The target is a bacterial RCK N-terminal domain-containing protein.

Target sequence: MGDANRNVEFARFIVRQFPRARTVLVVADGKGELSRKLANRGLRVRVIEARPRFSGRAHKHLDYRRGTFTRDTPITEDLVVAMHPDEATAEVILAARAQRKPFAVVPCCHKGDPAISGGVSNYEGWLRRLVSLWPPMQEGALHIQGRNRVLYRRSV

Starting antibody Fv, numbered sequentially along each chain: VH: EVQLVESGGGLVQPGGSLRLSCAASGFTVSDEWIHWVRQAPGKGLEWVASIFPGRDMTSYADSVKGRFTISADTSKNTAYLQMNSLRAEDTAVYYCARDFAPNYEINNPDTDFAYWGQGTLVTVSS VL: DIQMTQSPSSLSASVGDRVTITCRASQSIDGELAWYQQKPGKAPKLLIYSANTLASGVPSRFSGSRSGTDFTLTISSLQPEDFATYYCQQDDEGYTFGQGTKVEIK

Predicted complex (target, then binder):
């Protein structure tokens, strides 16, 4: 379940770190909570979620769709973001790299991709591996408990 | 240093108009949510309007919709509140404020506080 | 507009008392709730954001909690400098405030 403040904290991070972005692709936003907070803060939001559990109020700037995100999925928005996207973490980074899009991701501790993880077994090692996918990356930390590190890149 | 300075308050007759200014320094107005909040004498805080200039977003409290207009001039780093059709119940100290903005940097994790100006008094009286 | 119903409107307490102030939102706002302190003649000061996160420099005797749409500010041991009016404020949709709670020293 994670920290109850994770969505509001990441929304504040995104709005401040990408102040000129108008459109955002959100990957893996289950109930749509992060996406609604971004739409309320002036972004036009598209969501791709493999296992939809949308439970929020409709918003005219929020387009929530079932789908599987892969590194080949087109990113037509100004940036792509993901909060604890499970197995999609590296896919978001690699898609952003290939399409030269700014991004922000809050990784979880995920060992399910040996080709990407390279055998790393701890959170810090996982972060270092992810950073190596598209350097230079900036790093932040949300004010939440647990897996709170943000990997992002504003310049492409 | 982040600062917000309100100006333009004064005495005005009912039905009149007044424009308030909120001059900002230490940050870029177009990149932030800026709010007007008022406080009638002896009363609580009441939100009036908000703007995010860089995203063309404005929002108004129900009590002022259709009478007040929030705007910004990014070249002057200043937000404005145009108040029309003023009523006695609009009498208040008007504050401008920048939304609080936690600092999420790993190596320098200072938390920014909400920033408020000192307020400007608007009196609507015959 | 989202209504924030704050209670009590005022209270009297002694130094050292535990003080509890509550705020109810008219709809779900998740954790998008802040608490402010205001002293006479001054602008409000942020105490708590995200319902339970203490702002920098705020004494640890202040804490916040939530249960659904109900939010609580607690001062564990009231100090003389805590005589003030306290406001909750939501920022989910708009920026509405509660009516305020005046804390007076008995």
């Amino acid at each position: 379940m994670g920290d109850a403040n994770r969505n509001v904290e990441f929304a504040r991070f995104i709005v401040r770190q990408f102040p000129r972005a108008r459109t955002v692709l959100v990957v893996a936003d289950g109930k749509g909570e992060l996406s609604r907070k971004l739409a309320n803060r002036g972004l036009r939001v598209r969501v791709i979620e493999a296992r939809p559990r949308f439970s929020g109020r409709a918003h005219k700037h929020l387009d929530y769709r079932r789908g599987t995100f892969t590194r080949d999925t087109p990113i037509t928005e100004d940036l792509v973001v993901a909060m604890h996207p499970d197995e999609a973490t590296a896919e978001v980074i690699l898609a952003a790299r290939a399409q030269r899009k700014p991004f922000a991701v809050v990784p979880c501790c995920h060992k399910g991709d040996p080709a990407i993880s390279g055998g790393v077994s701890n959170y810090e090692g996982w972060l270092r591996r992810l950073v190596s996918l598209w350097p230079p990356m900036q790093e932040g930390a949300l004010h939440i408990q647990g897996r709170n590190r943000v990997l992002y890149r504003r310049s492409v | 240093e982040v600062q917000l300075v309100e100006s333009g308050g004064g005495l005005v007759q009912p039905g009149g108009s007044l424009r308030l200014s909120c001059a900002a320094s230490g940050f870029t107005v177009s990149d932030e949510w800026i709010h007007w909040v008022r406080q009638a004498p002896g009363k609580g805080l009441e939100w009036v309007a908000s703007i995010f200039p860089g995203r063309d977003m404005t929002s108004y409290a129900d009590s002022v919709k259709g009478r007040f207009t929030i705007s910004a001039d990014t070249s002057k780093n200043t937000a404005y509140l145009q108040m029309n059709s003023l009523r006695a119940e609009d009498t208040a100290v008007y504050y401008c404020a920048r939304d609080f903005a936690p600092n999420y940097e790993i190596n320098n994790p200072d938390t920014d506080f909400a920033y408020w100006g000192q307020g400007t008094l608007v009196t609507v009286s015959s | 507009d989202i209504q924030m119903t704050q209670s009590p409107s005022s209270l009297s307490a002694s130094v050292g008392d535990r003080v509890t102030i509550t705020c109810r939102a008219s709809q779900s706002i998740d954790g998008e709730l802040a608490w402010y302190q205001q002293k006479p003649g001054k602008a409000p000061k942020l105490l708590i954001y995200s319902a339970n996160t203490l702002a920098s420099g705020v004494p640890s005797r202040f804490s916040g909690s939530r249960s659904g749409t109900d939010f609580t500010l607690t001062i564990s041991s009231l100090q003389p400098e805590d005589f003030a009016t306290y406001y909750c404020q939501q920022d989910d949709e708009g920026y509405t405030f509660g009516q305020g709670t005046k804390v007076e020293i008995k």

All structures and binding effects described here are predictions from modelling, not experimental observations.

The first mutant combines heavy G54W, R55Q and R98M, and its predicted effect is strongly negative. In the starting design, CDR-H2 grips a target loop: the heavy G54 backbone hydrogen-bonds to target R22, while heavy R55 bonds to the backbone of target F18 and A21. A shorter, neutral glutamine may be unable to do the same. Heavy R98M removes a positive charge near target R16, but the mutant cannot be placed reliably, so the separate effects are unknown.

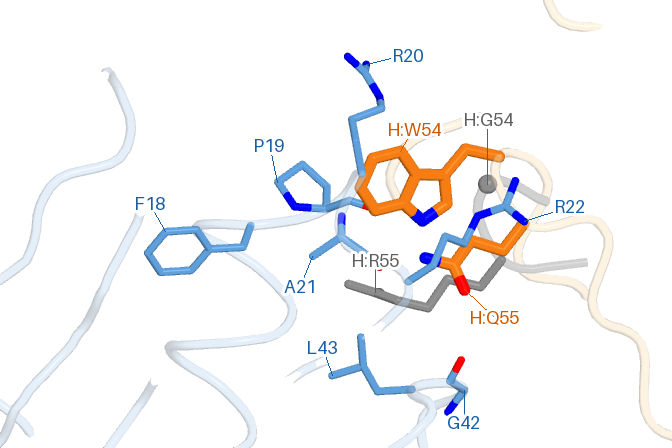
Heavy R55Q and G54W laid onto the earlier design's pose near target F18 to R22, with old side chains gray, new ones orange and target residues blue. These views use one predicted model apiece and draw its polar contacts as dashes; the text counts only contacts that most of the models share.

With heavy Y104W, heavy T111H and light S50L, the modelled interface deteriorates. Heavy Y104 in CDR-H3 lies between a target helix and residues 141 to 143. Tryptophan preserves its hydrogen bonds to target E9 and A141 but no longer rests against H143. Leucine at light 50 adds nonpolar contact but gives up serine's hydrogen bond to target R12, a plausible cost. Heavy 111 has no lasting contact in either form.

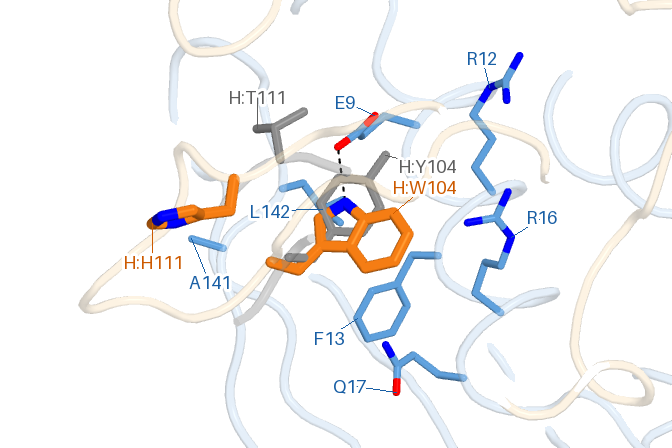
Heavy Y104W and T111H, with target E9, R12, F13, R16, A141 and L142.

Light E32D, D91F and D92Y are together predicted to be beneficial, and this mutant becomes the incumbent. In CDR-L3, light D91 only grazed the target, whereas phenylalanine lies against target V8 and R12, and its backbone bonds to R41. Light Y92 trades salt bridges with target R36 and R57 for close contact with R36. The shorter acid in CDR-L1 keeps its salt bridge to target K37 but loses the one to R41. Aromatic packing appears to outweigh the lost charge pairs, even on this basic surface.

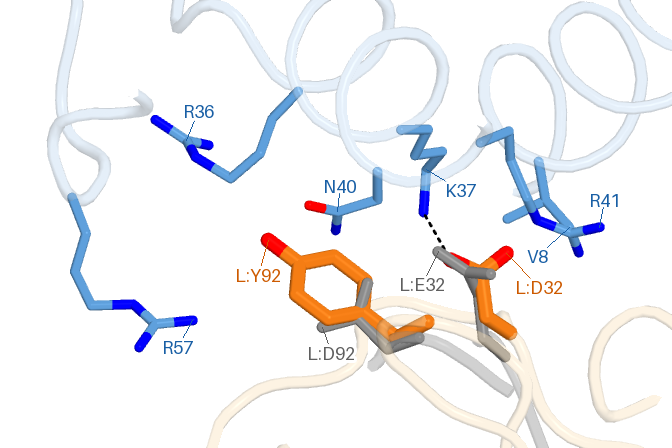
Light D92Y and E32D, with target V8, R36, K37, N40, R41 and R57.

The modelled interface improves with heavy S30F, M57F and A101Q, and all three are carried forward. Heavy S30 in CDR-H1 had no persistent partner, but phenylalanine reaches target R20. Heavy F57 covers target G42 as methionine did. In CDR-H3, glutamine maintains alanine's contact with target R16 and adds a hydrogen bond. Arginine offers both a greasy stem and a polar tip, so a ring and an amide can each suit it, although their contributions are not separable here.

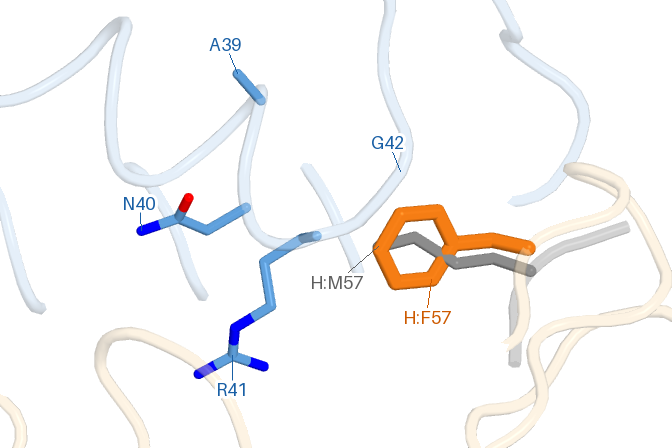
Heavy M57F, with target A39, N40, R41 and G42.

Pairing light D32G with light Y49R is predicted to be highly deleterious. Glycine has no side chain to meet target V8 or pair with K37. At framework position 49, the tyrosine that hydrogen-bonds to target H143 gives way to a positive charge facing an arginine-rich surface. Either could be responsible, as the model finds no dependable binding arrangement.

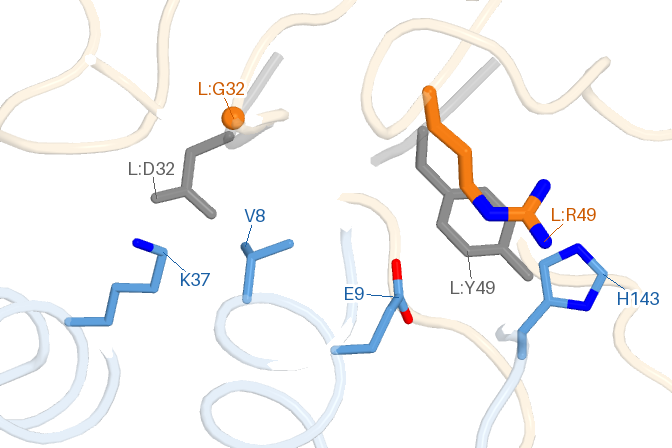
Light Y49R and D32G, with target V8, E9, K37 and H143.

For heavy F57I, light N52D and light Y92K, the predicted effect is strongly negative. In the incumbent, heavy F57 covers target G42, light N52 hydrogen-bonds to target N5, and light Y92 leans against target R36. The replacements remove the flat rings, take away an amide donor and put lysine beside arginine. Charge repulsion is a reasonable suspect, but the complex is too uncertain to show it.

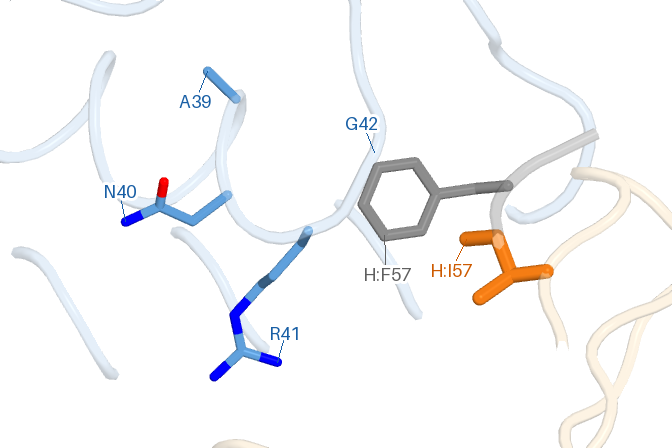
Heavy F57I, with target A39, N40, R41 and G42.

Heavy G54K, Q101W and I106V make the modelled interface deteriorate sharply. Lysine brings positive charge toward target R22, tryptophan cannot reproduce glutamine's hydrogen-bond acceptor for target R16, and valine shortens the side chain lying along target strand residues E139 and G140. These are only possible causes, since no trustworthy pose emerges.

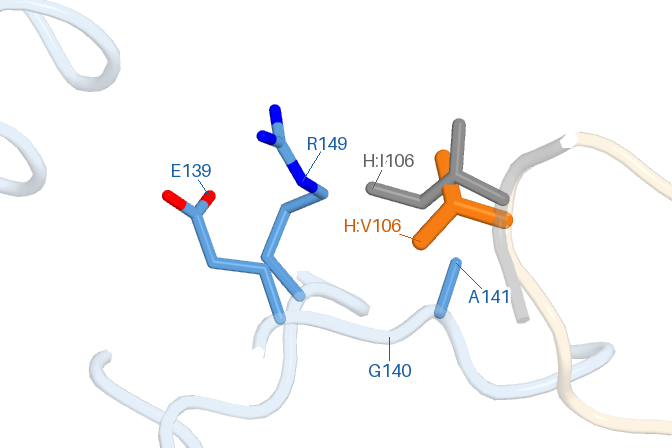
Heavy I106V, with target E139, G140, A141 and R149.

The mutant carrying light D32Y and T53V is predicted to be strongly deleterious. Tyrosine still touches target V8 and K37 but cannot form the salt bridge, while light 53 remains marginal to the interface. Farther away, heavy Y104 loses its hold on target E9. Taken with the D32G mutant, this suggests that light 32 needs an acid, although neither replacement is tested alone.

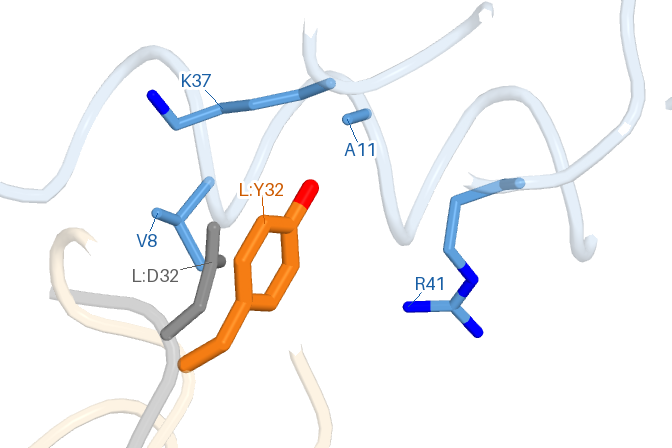
Light D32Y, with target V8, A11, K37 and R41.

Heavy W33H with light G31S has a positive predicted effect, giving a new incumbent. Histidine retains tryptophan's contact with target R41. Light G31 only brushed target V8, whereas serine's hydroxyl offers a polar partner, and the residue now hydrogen-bonds to target N5. Heavy F57 also spreads onto target N40 and R41, and heavy Y104 gains a bond to target R12. The smaller ring at heavy 33 may let its neighbours settle closer.

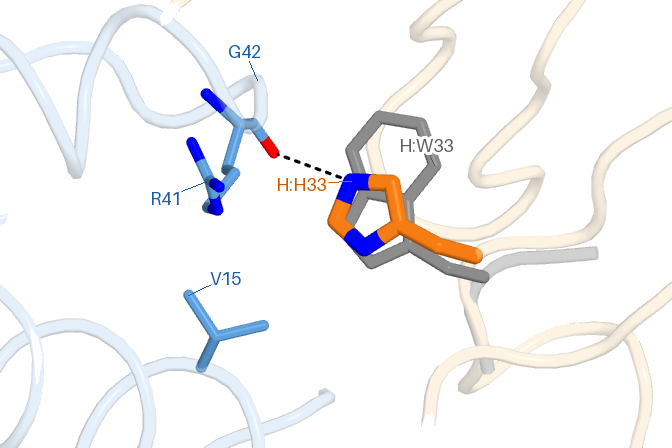
Heavy W33H, with target V15, R41 and G42.

When heavy P102T, N103W and T111A are introduced, the modelled interface deteriorates. Threonine touches target R12 as proline did, and heavy 111 again has no regular partner. At heavy 103, however, the backbone hydrogen bond to target H143 disappears and tryptophan merely skims A141. Heavy Y104 loses its bonds to target E9 and R12. New polar contacts elsewhere do not compensate, suggesting that this stretch of CDR-H3 serves to position the tyrosine.

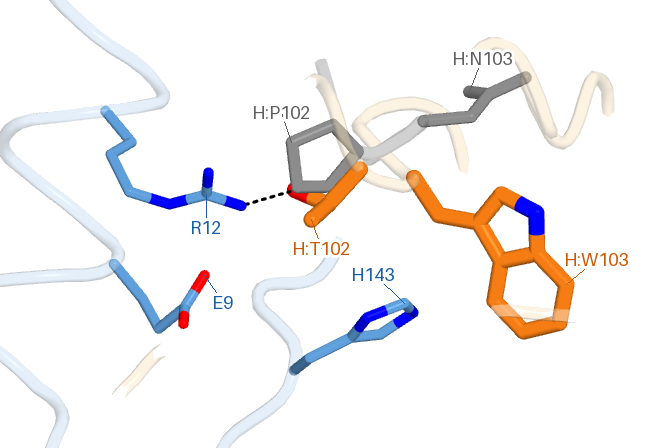
Heavy N103W and P102T, with target E9, R12 and H143.

Heavy F30S with G54Y is predicted to be neutral, so the incumbent stays. Serine abandons the contact with target R20, while tyrosine picks up R20 and R22 and preserves the backbone bond to R22. Heavy D56 loses its salt bridge to that same arginine. Gains and losses may cancel. Heavy 54 can evidently hold a large side chain in this setting, so bulk there is not enough to explain the earlier outcomes.

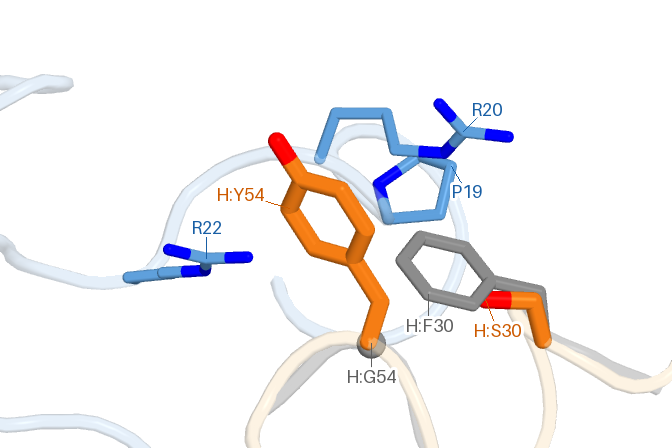
Heavy G54Y and F30S, with target P19, R20 and R22.

Combining heavy D31N, heavy Y104H and light N52D has a large negative predicted effect. Asparagine removes the charge that pairs with target R20. Histidine is shorter than tyrosine and may not reach target E9 and R12, while aspartate again alters the light chain's partner for target N5. The model cannot settle on a pose, leaving the cause unresolved.

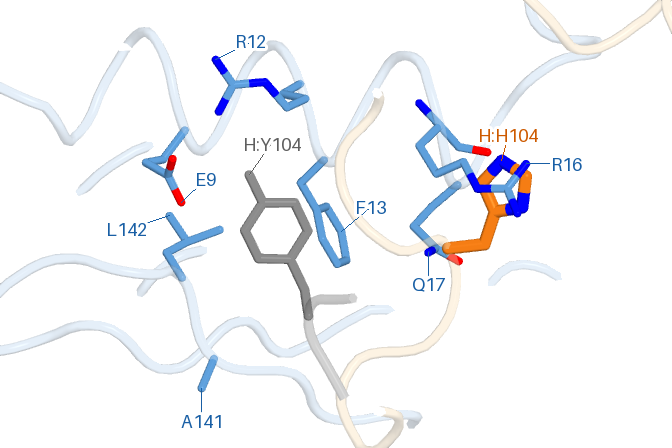
Heavy Y104H laid onto the earlier design's pose, with target E9, R12, F13, R16, A141 and L142.

Heavy F100V, light Y49G and light E93W are predicted to be deleterious. Valine loses the contact that phenylalanine made with target R12. Glycine gains a backbone bond to R12 but forfeits tyrosine's bond to target H143. Tryptophan stays against target N40 without glutamate's salt bridge to R57. Heavy Y104 also loses its bond to target E9, and the new hydrogen bonds apparently fail to make up for these losses.

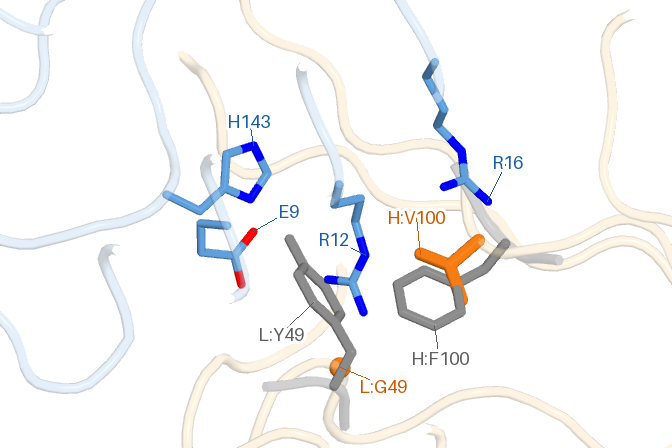
Light Y49G and heavy F100V, with target E9, R12, R16 and H143.

With heavy G54F, light S50L and light F91M, the modelled interface deteriorates greatly. In the incumbent, light S50 hydrogen-bonds to target E9 and R12, which a leucine side chain cannot do. Methionine replaces the rigid ring against target V8 with a flexible chain. Since tyrosine was tolerated at heavy 54, the light replacements are likelier culprits, but no credible pose is available to confirm this.

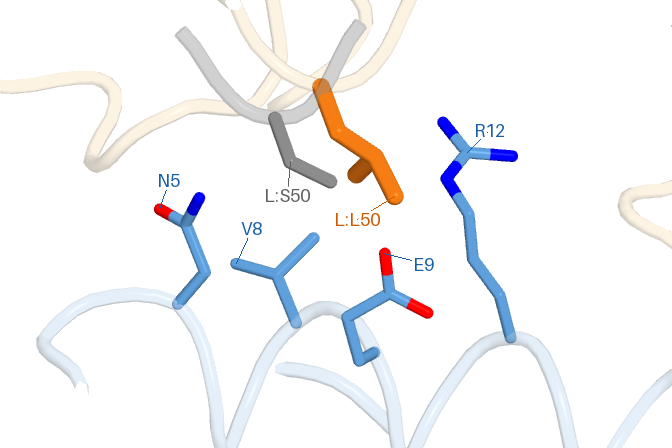
Light S50L, with target N5, V8, E9 and R12.

The best design overall carries heavy S30F, W33H, M57F and A101Q with light G31S, E32D, D91F and D92Y. Its interface is modelled with confidence and predicted to be far better than the starting one.

Final sequence: VH: EVQLVESGGGLVQPGGSLRLSCAASGFTVFDEHIHWVRQAPGKGLEWVASIFPGRDFTSYADSVKGRFTISADTSKNTAYLQMNSLRAEDTAVYYCARDFQPNYEINNPDTDFAYWGQGTLVTVSS VL: DIQMTQSPSSLSASVGDRVTITCRASQSIDSDLAWYQQKPGKAPKLLIYSANTLASGVPSRFSGSRSGTDFTLTISSLQPEDFATYYCQQFYEGYTFGQGTKVEIK

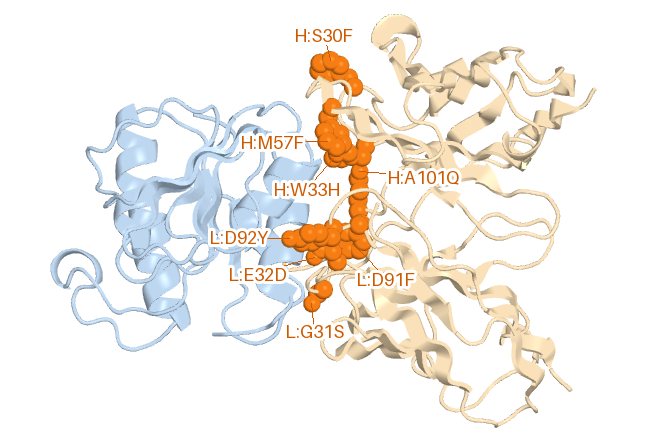
The whole final complex, with the target pale blue, the binder pale orange and side chains that differ from the start as orange spheres.

The predictions favor a binder that meets this basic target with both aromatic rings and well-placed acids. At the centre, they favor tyrosine at heavy 104 against target E9, R12, F13 and residues 141 to 143, supported by heavy F100, P102, N103 and I106, with glutamine at heavy 101 for target R16. Along the target loop, heavy R55 bonds to the backbone, while acids at heavy 31 and 56 pair with R20 and R22. Rings suit heavy 30, 33 and 57 and light 49, 91 and 92. Acids suit light 32 and 93, opposite target K37 and R57, and small, neutral polar residues suit light 31, 50 and 52 around target N5.

The predictions disfavor mutants that remove those acids, add positive charge near the target's arginines, put leucine at light 50, or replace or displace heavy Y104. Because every mutant combines replacements, these preferences remain inferences about individual positions.